Designing a minibinder against bacterial thioredoxin

The target is a bacterial thioredoxin: MAAKAVTEHEWEAEVLQSPVPVLVDFWAIWCGPCRLIAPIVEELAVQYAGKLKVLKVDVDKEQNLAIRHGIMSIPTLLLFKNGQVVDQIVGALPKGVIEERVKRHLD

The starting binder has 73 residues: DEEALKKLIKKPKKMPSIFKGDGSLYALVAYNKKKGEYDPIQYTTEKAVDKFKNELEEEYGDKKKYEIKIYKL

Computed backbone of the complex, before any changes:
Amino acid sequence: MAAKAVTEHEWEAEVLQSPVPVLVDFWAIWCGPCRLIAPIVEELAVQYAGKLKVLKVDVDKEQNLAIRHGIMSIPTLLLFKNGQVVDQIVGALPKGVIEERVKRHLD
Amino acid sequence: DEEALKKLIKKPKKMPSIFKGDGSLYALVAYNKKKGEYDPIQYTTEKAVDKFKNELEEEYGDKKKYEIKIYKL
Repeated sequence: MAAKAVTEHEWEAEVLQSPVPVLVDFWAIWCGPCRLIAPIVEELAVQYAGKLKVLKVDVDKEQNLAIRHGIMSIPTLLLFKNGQVVDQIVGALPKGVIEERVKRHLD
Repeated sequence: DEEALKKLIKKPKKMPSIFKGDGSLYALVAYNKKKGEYDPIQYTTEKAVDKFKNELEEEYGDKKKYEIKIYKL
């Protein structure tokens, strides 16, 4: 089970109405650091399948989603729980740091 | 090895919409003083770069090992 792309049209159902926490990776194809954390994001999607939903937003394709969420840096990971942002992880941080912050919010 | 870093943090052809109006584009990079290696971390803009540099200095690692560098693109 891999991290999948989400669009503005899908946002309400996939993110805000999700029964489990949602990690959203805001990225761009030209962004080298974004590619560095992509494997980490994929590993989390596999490891926490059923407990965590992992989605990706291409900020060049989904500009309104990124603007509305105040994305000022990429990569940025937003963690949603019950339709609300509970953490914002900015930058290509080490895997252990990213995982620990995500884990705190999993039941 | 700074030339290899510049290839990793290359400027996009067009300013992304999320950064429009926020000044020049910047890259934040962690320099590993012990290994002499550069780890590209994130892109941001002039408006937000100082805030994110401060956050990285707190989160990324040991200040004795890493220096957070700013590159204007």

The target's site is largely nonpolar and runs from Trp30, Cys31 and Pro33 across the Met72–Ile74 loop to Val90–Pro94, with Val59, Gln63 and Ala66 on one flank. The binder's second strand hydrogen-bonds to the target's backbone at Ile74 and Ala92, while a binder loop covers Trp30 and the flank.

Every structure and binding outcome here is computed, not measured. Each design is compared with its parent, the best so far, and changes are always to the binder.

1. Do K35T and Q42L raise, lower or preserve predicted binding? The binder's loop residue Lys35 has no steady target contact, while Gln42, on the second strand, hydrogen-bonds to target Ser73 and rests on Gly91. Together they raise predicted binding, and both are carried forward. Leu42 lies against target Ser73, Val90 and Gly91, and Thr35 stays out of contact. Added nonpolar packing is a plausible reason, though neither change is tested alone.

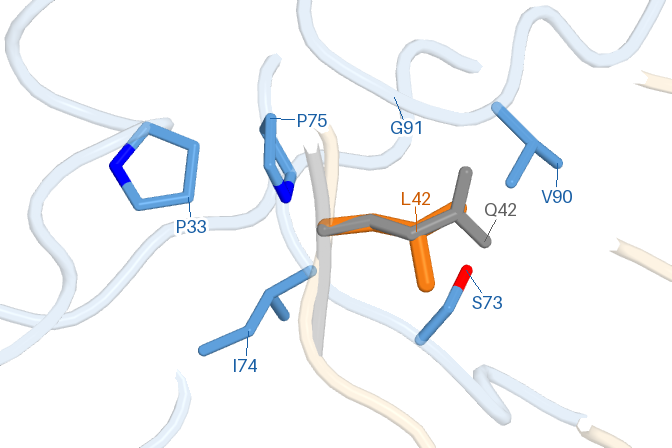
Q42L, with the old side chain gray, the new one orange, and target residues including Ser73, Val90 and Gly91 blue. Each close-up shows one of several predicted models, with close polar atoms joined by dashes; only those that persist from model to model count as bonds in the text.

2. Does computed binding go down after F19Q? The binder's loop residue Phe19 sits against target Met72, Ser73 and Ile74. Yes, predicted binding falls sharply, and the parent stays. Gln19 finds no lasting partner, and binder Ile18 and Leu42 lose their packing on target Val59 and Ser73, respectively. A flexible amide probably cannot replace the broad nonpolar face of the ring.

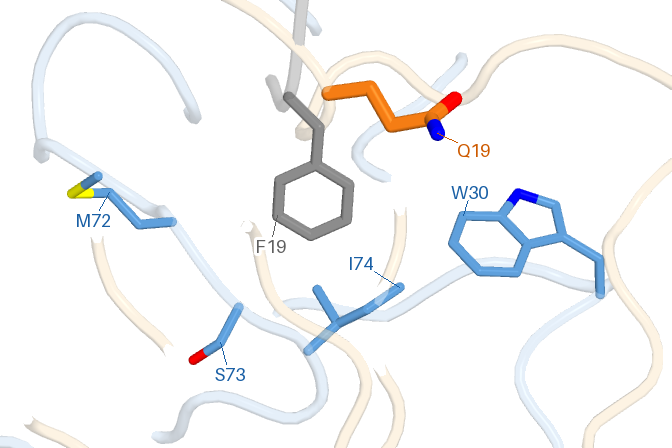
F19Q beside target Trp30, Met72, Ser73 and Ile74.

3. Is a design with P12R, P16N, I18T and F52Y expected to bind more tightly or more loosely? In the binder's loop, both prolines touch target Trp30, and Ile18 touches target Val59 and Ala66. Phe52, on the binder's second helix, covers target Met72, Ser73 and Val90. It is predicted to bind far more loosely. Arg12 hydrogen-bonds to the target's Trp30 backbone but nears the like charge of target Arg35. Asn16 and Thr18 only graze the surface, and Tyr52 lacks the contact with target Met72. Lost nonpolar packing is a likely cause, but no single change can be blamed.

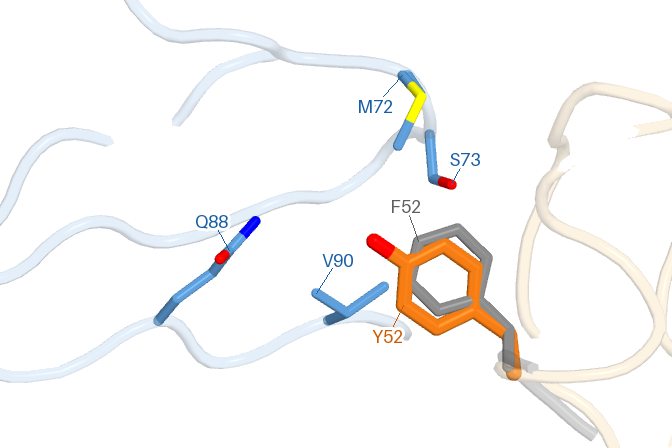
F52Y beside target Met72, Ser73, Gln88 and Val90.

4. Is the binder modelled as better, worse or equivalent with P40Y and Y43S? On its second strand, Pro40 touches target Pro33 and Leu36, and Tyr43 lies over target Trp30, Cys31 and Pro33. It is a much worse binder in the prediction. Tyr40 meets target Leu93 instead. Ser43 keeps the backbone hydrogen bond with target Ile74 but none of the ring's packing, which suggests that backbone pairing is not enough, although either change may contribute.

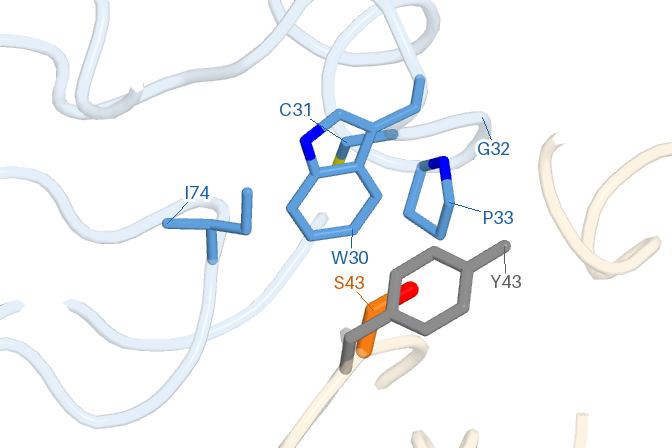
Y43S beside target Trp30, Cys31, Pro33 and Ile74.

5. Does F19V weaken computed binding? It replaces the binder's ring against target Met72, Ser73 and Ile74 with a small, branched side chain. Yes, it is predicted to. Val19 makes no steady contact, and new hydrogen bonds from binder Ser17 to target Val59 and Asp60 do not compensate. Taken with F19Q, this suggests that the position needs reach as well as nonpolar character.

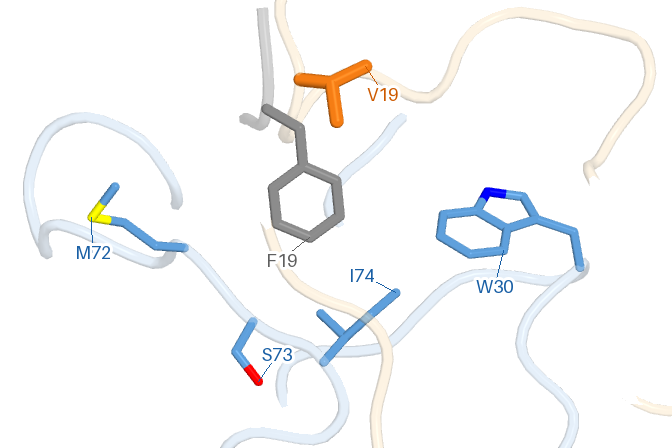
F19V beside target Trp30, Met72, Ser73 and Ile74.

6. Is P16E expected to give better affinity than the parent has? The binder's loop residue Pro16 rests on target Trp30. No, predicted affinity is poorer. Glu16 hydrogen-bonds through its backbone to target Gln63, binder Met15 moves onto target Trp30, and binder Ile18 leaves target Val59. Proline probably both covers the tryptophan and holds the loop in shape.

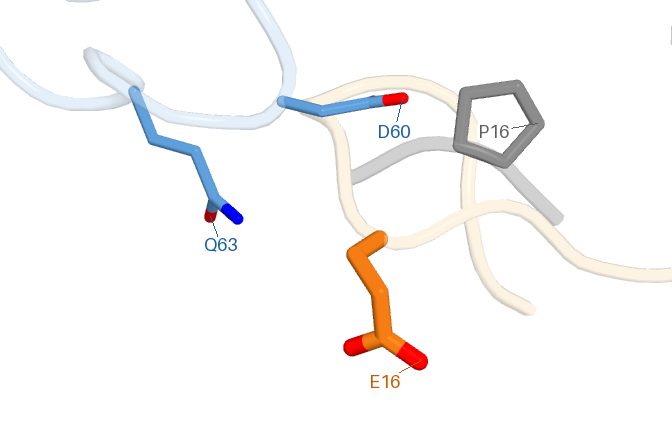
P16E beside target Asp60 and Gln63, with the old binder laid onto the new pose.

7. Do P12L and Y60K raise, lower or preserve modelled binding? Both sit in binder loops, where Pro12 touches target Trp30 and Tyr60 touches target Leu93 and Pro94. They lower predicted binding greatly. Leu12 still reaches target Trp30, but binder Pro16 no longer does, and Lys60 has no steady contact. The cost could come from the lost aromatic ring, a disturbed loop or both.

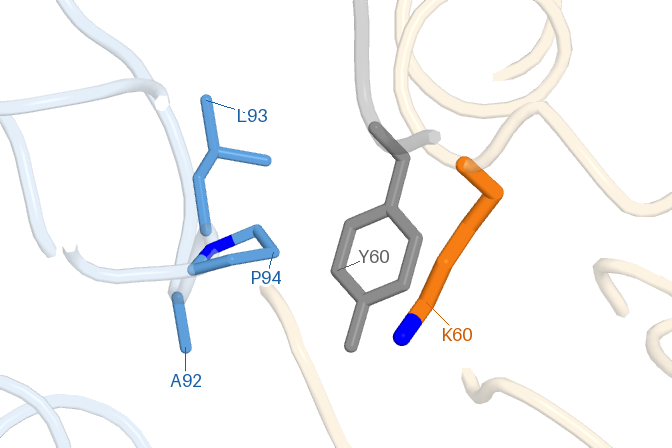
Y60K beside target Ala92, Leu93 and Pro94.

8. Does computed binding go down after P40N? Pro40, on the binder's second strand, lies against target Pro33 and Leu36. No, predicted binding goes up instead, and this becomes the parent. Asn40 hydrogen-bonds to the target's backbone at Val90 and Ala92 and touches Gly91 and Leu93. Meanwhile binder Leu8 settles on target Gly32, Pro33 and Leu36. The amide seems to satisfy exposed backbone groups while the leucine covers the patch that proline leaves.

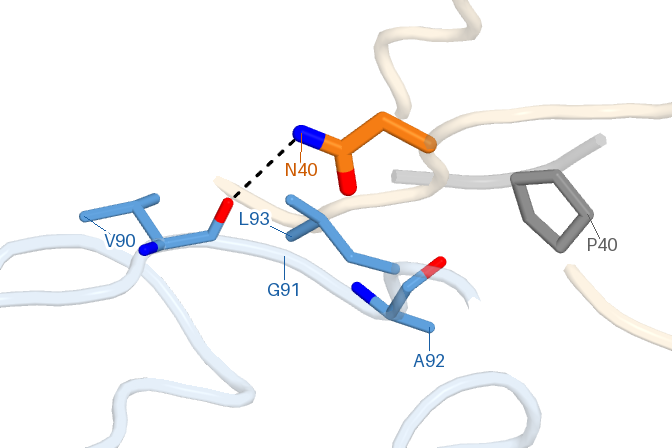
P40N beside target Val90, Gly91, Ala92 and Leu93, with the old binder laid onto the new pose.

9. With L8F and L42E, is the binder expected to hold more tightly or more loosely? Leu8, on its first helix, covers target Gly32, Pro33 and Leu36, while Leu42 now only brushes target Ser73, Ile74, Val90 and Gly91. Far more loosely, by prediction. Phe8 keeps the same partners, and Glu42 hydrogen-bonds to target Ser73. Partly burying a charge may cost more than that bond returns, though the bulkier Phe8 could also matter.

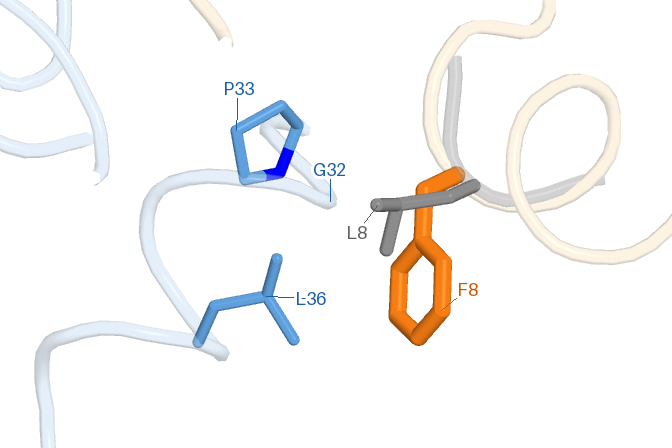
L8F beside target Gly32, Pro33 and Leu36.

10. Are L8M and N40D expected to make a better, worse or equivalent binder? Binder Leu8 touches target Gly32, Pro33 and Leu36, and binder Asn40 bonds to the target's Val90 and Ala92 backbone. The prediction is a worse binder. Met8 retains the leucine's contacts, while Asp40 keeps target Ala92 and Leu93 but loses Val90 and Gly91. Aspartate's side chain cannot donate a hydrogen bond to a carbonyl, which may explain the drop, but the changes are not separated.

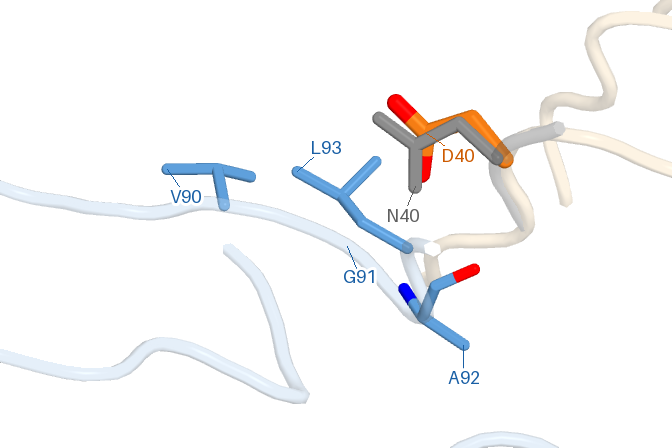
N40D beside target Val90, Gly91, Ala92 and Leu93.

11. Do S17E, D39A, A48N and K64E weaken computed binding? In the binder, loop residue Ser17 hydrogen-bonds to target Gln63, strand residue Asp39 skims target Ala92 to Pro94, helix residue Ala48 touches target Met72, and loop residue Lys64 has no steady contact. No, they strengthen predicted binding, and all four are kept. Glu17 rests on target Gln63 without the hydrogen bond, and the other three positions behave as before. The contacts do not explain the gain.

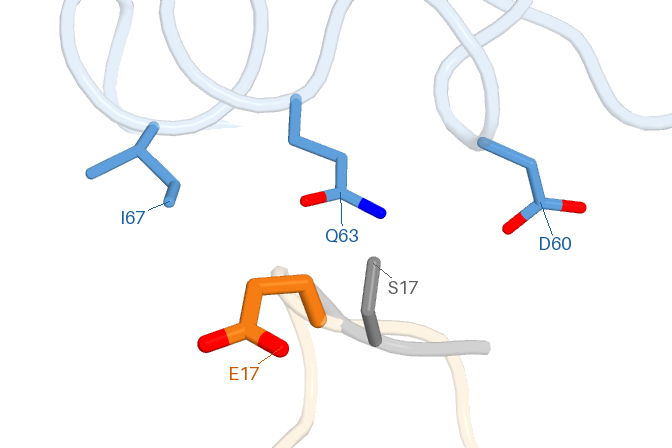
S17E beside target Asp60, Gln63 and Ile67.

12. Do L8D and Y60F improve on the parent's predicted affinity? Binder Leu8 covers target Gly32, Pro33 and Leu36 and shares a backbone hydrogen bond with that glycine, while binder Tyr60 now just grazes target Leu93. No, computed affinity is poorer. Asp8 makes only faint contact with target Gly32 and Pro33, and Phe60 remains marginal. Uncovering the nonpolar patch is the likelier cause, though it is not isolated.

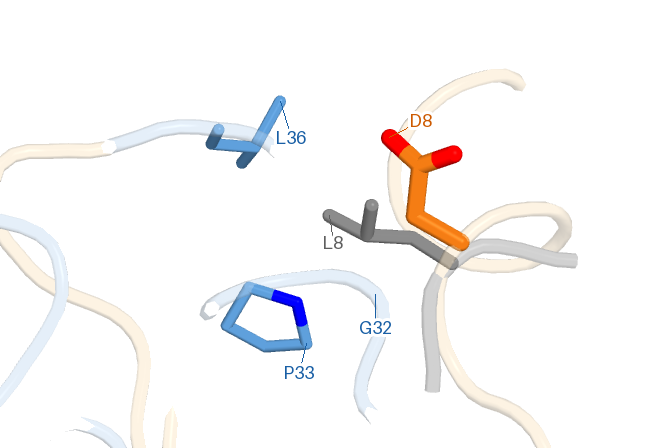
L8D beside target Gly32, Pro33 and Leu36.

13. Do P12A, E17L, I18V and Y43F raise, lower or preserve modelled binding? In the binder's loop, Pro12 touches target Trp30, Glu17 target Gln63, and Ile18 target Val59 and Ala66. On the strand, Tyr43 covers target Trp30, Cys31, Pro33 and Ile74. They lower predicted binding. Most contacts survive, Leu17 adds a backbone hydrogen bond to target Asp60, and Val18 reaches target Ile67, but Phe43 loses its packing against target Ile74. Smaller side chains may fit less snugly, though the contacts give no clear cause.

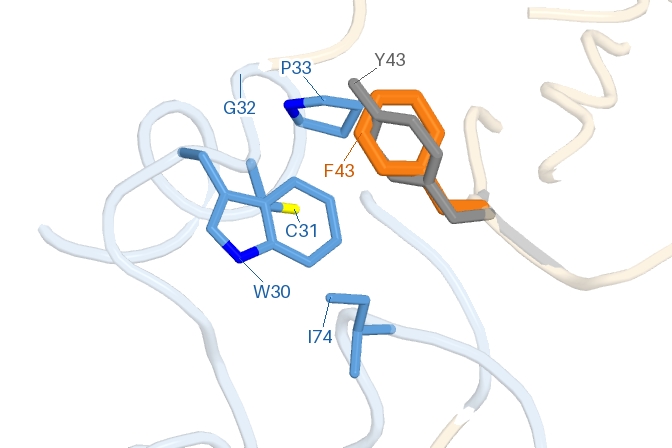
Y43F beside target Trp30, Cys31, Pro33 and Ile74.

14. Does computed binding go down after L42D? The binder's strand residue Leu42 lightly touches target Ser73, Ile74, Val90 and Gly91. Yes, predicted binding drops steeply. Asp42 hydrogen-bonds to target Ser73 and the Ile74 backbone and rests on Gly91, while binder Leu25 loses target Trp30. This change stands alone, and it suggests that stripping water from a carboxylate here costs more than the new bonds repay.

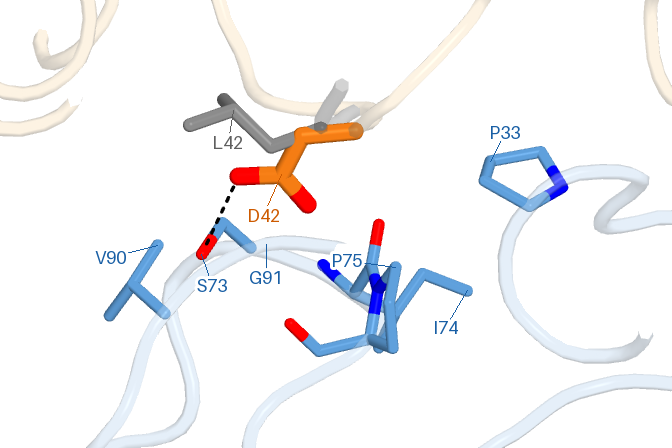
L42D beside target Ser73, Ile74, Val90 and Gly91.

15. Is the F52E design predicted to bind more tightly or more loosely than the parent? Phe52, on the binder's second helix, spans target Met72, Ser73 and Val90. The design is expected to bind more loosely. Glu52 hydrogen-bonds to target Ser73 but gives up the ring's packing. The methionine and valine near that serine probably favor a nonpolar cover.

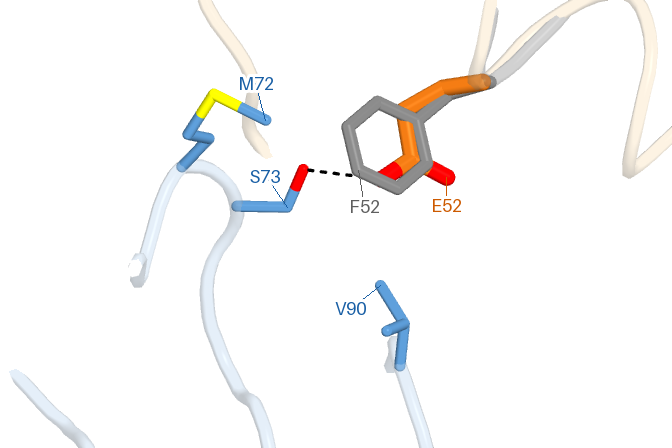
F52E beside target Met72, Ser73 and Val90.

16. Are N40D and L42E expected to give better affinity than the parent has? On the binder's second strand, Asn40 bonds to the target's Val90 and Ala92 backbone, and Leu42 brushes target Ser73, Ile74, Val90 and Gly91. No, predicted affinity is far poorer. The binder cannot be placed reliably on the target, so its contacts are unknown. The result agrees with the earlier designs carrying acids at these positions.

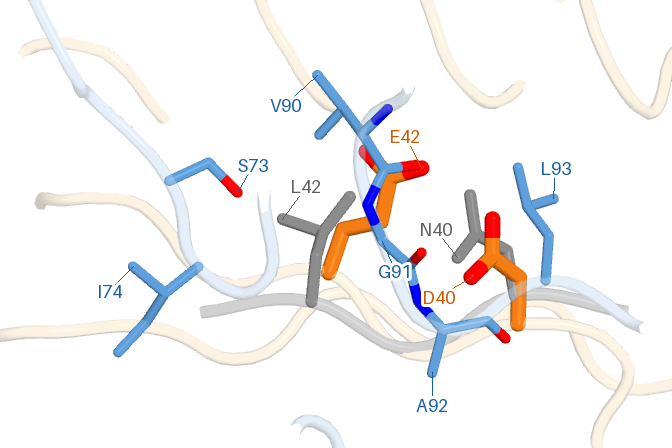
N40D and L42E near target Ser73, Ile74 and Val90 to Leu93, with the variant laid onto the parent's pose.

Design 11 is the best overall, carrying K35T, Q42L, P40N, S17E, D39A, A48N and K64E. Its interface is modelled with confidence, and it is predicted to bind far better than the starting binder.

Its sequence is: DEEALKKLIKKPKKMPEIFKGDGSLYALVAYNKKTGEYANILYTTEKNVDKFKNELEEEYGDKEKYEIKIYKL

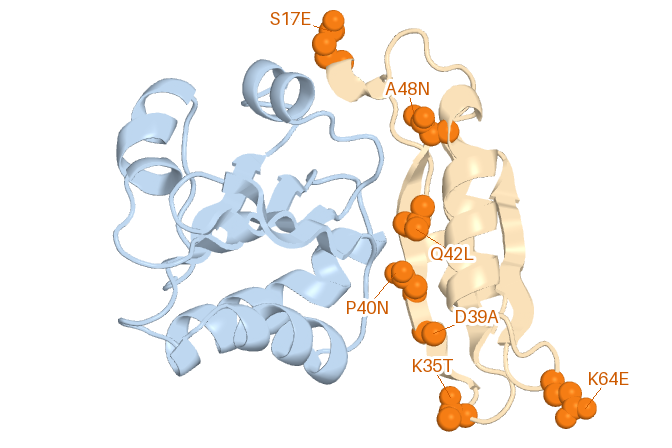
The whole final complex, with the target pale blue, the binder pale orange and side chains that differ from the start as orange spheres.

The predictions favor a binder strand that pairs with the target's backbone, through Ile41 to target Ala92 and Tyr43 to target Ile74. Along that strand they favor asparagine at 40 to bond with exposed backbone, an uncharged, nonpolar side chain such as leucine at 42, and tyrosine at 43 over target Trp30 and Pro33.

Around the strand, they favor phenylalanines at binder positions 19 and 52 beside target Met72, and proline at 16 on target Trp30. Binder Leu8, Pro12 and Ile18 complete the nonpolar cover, although these, like Tyr43, are only changed in combination. The things to avoid are acids at binder positions 16, 52 and especially 42, probably also at 8 and 40, and small or polar side chains at 19. Trading nonpolar contact for a hydrogen bond to target Ser73 repeatedly goes with weaker predicted binding.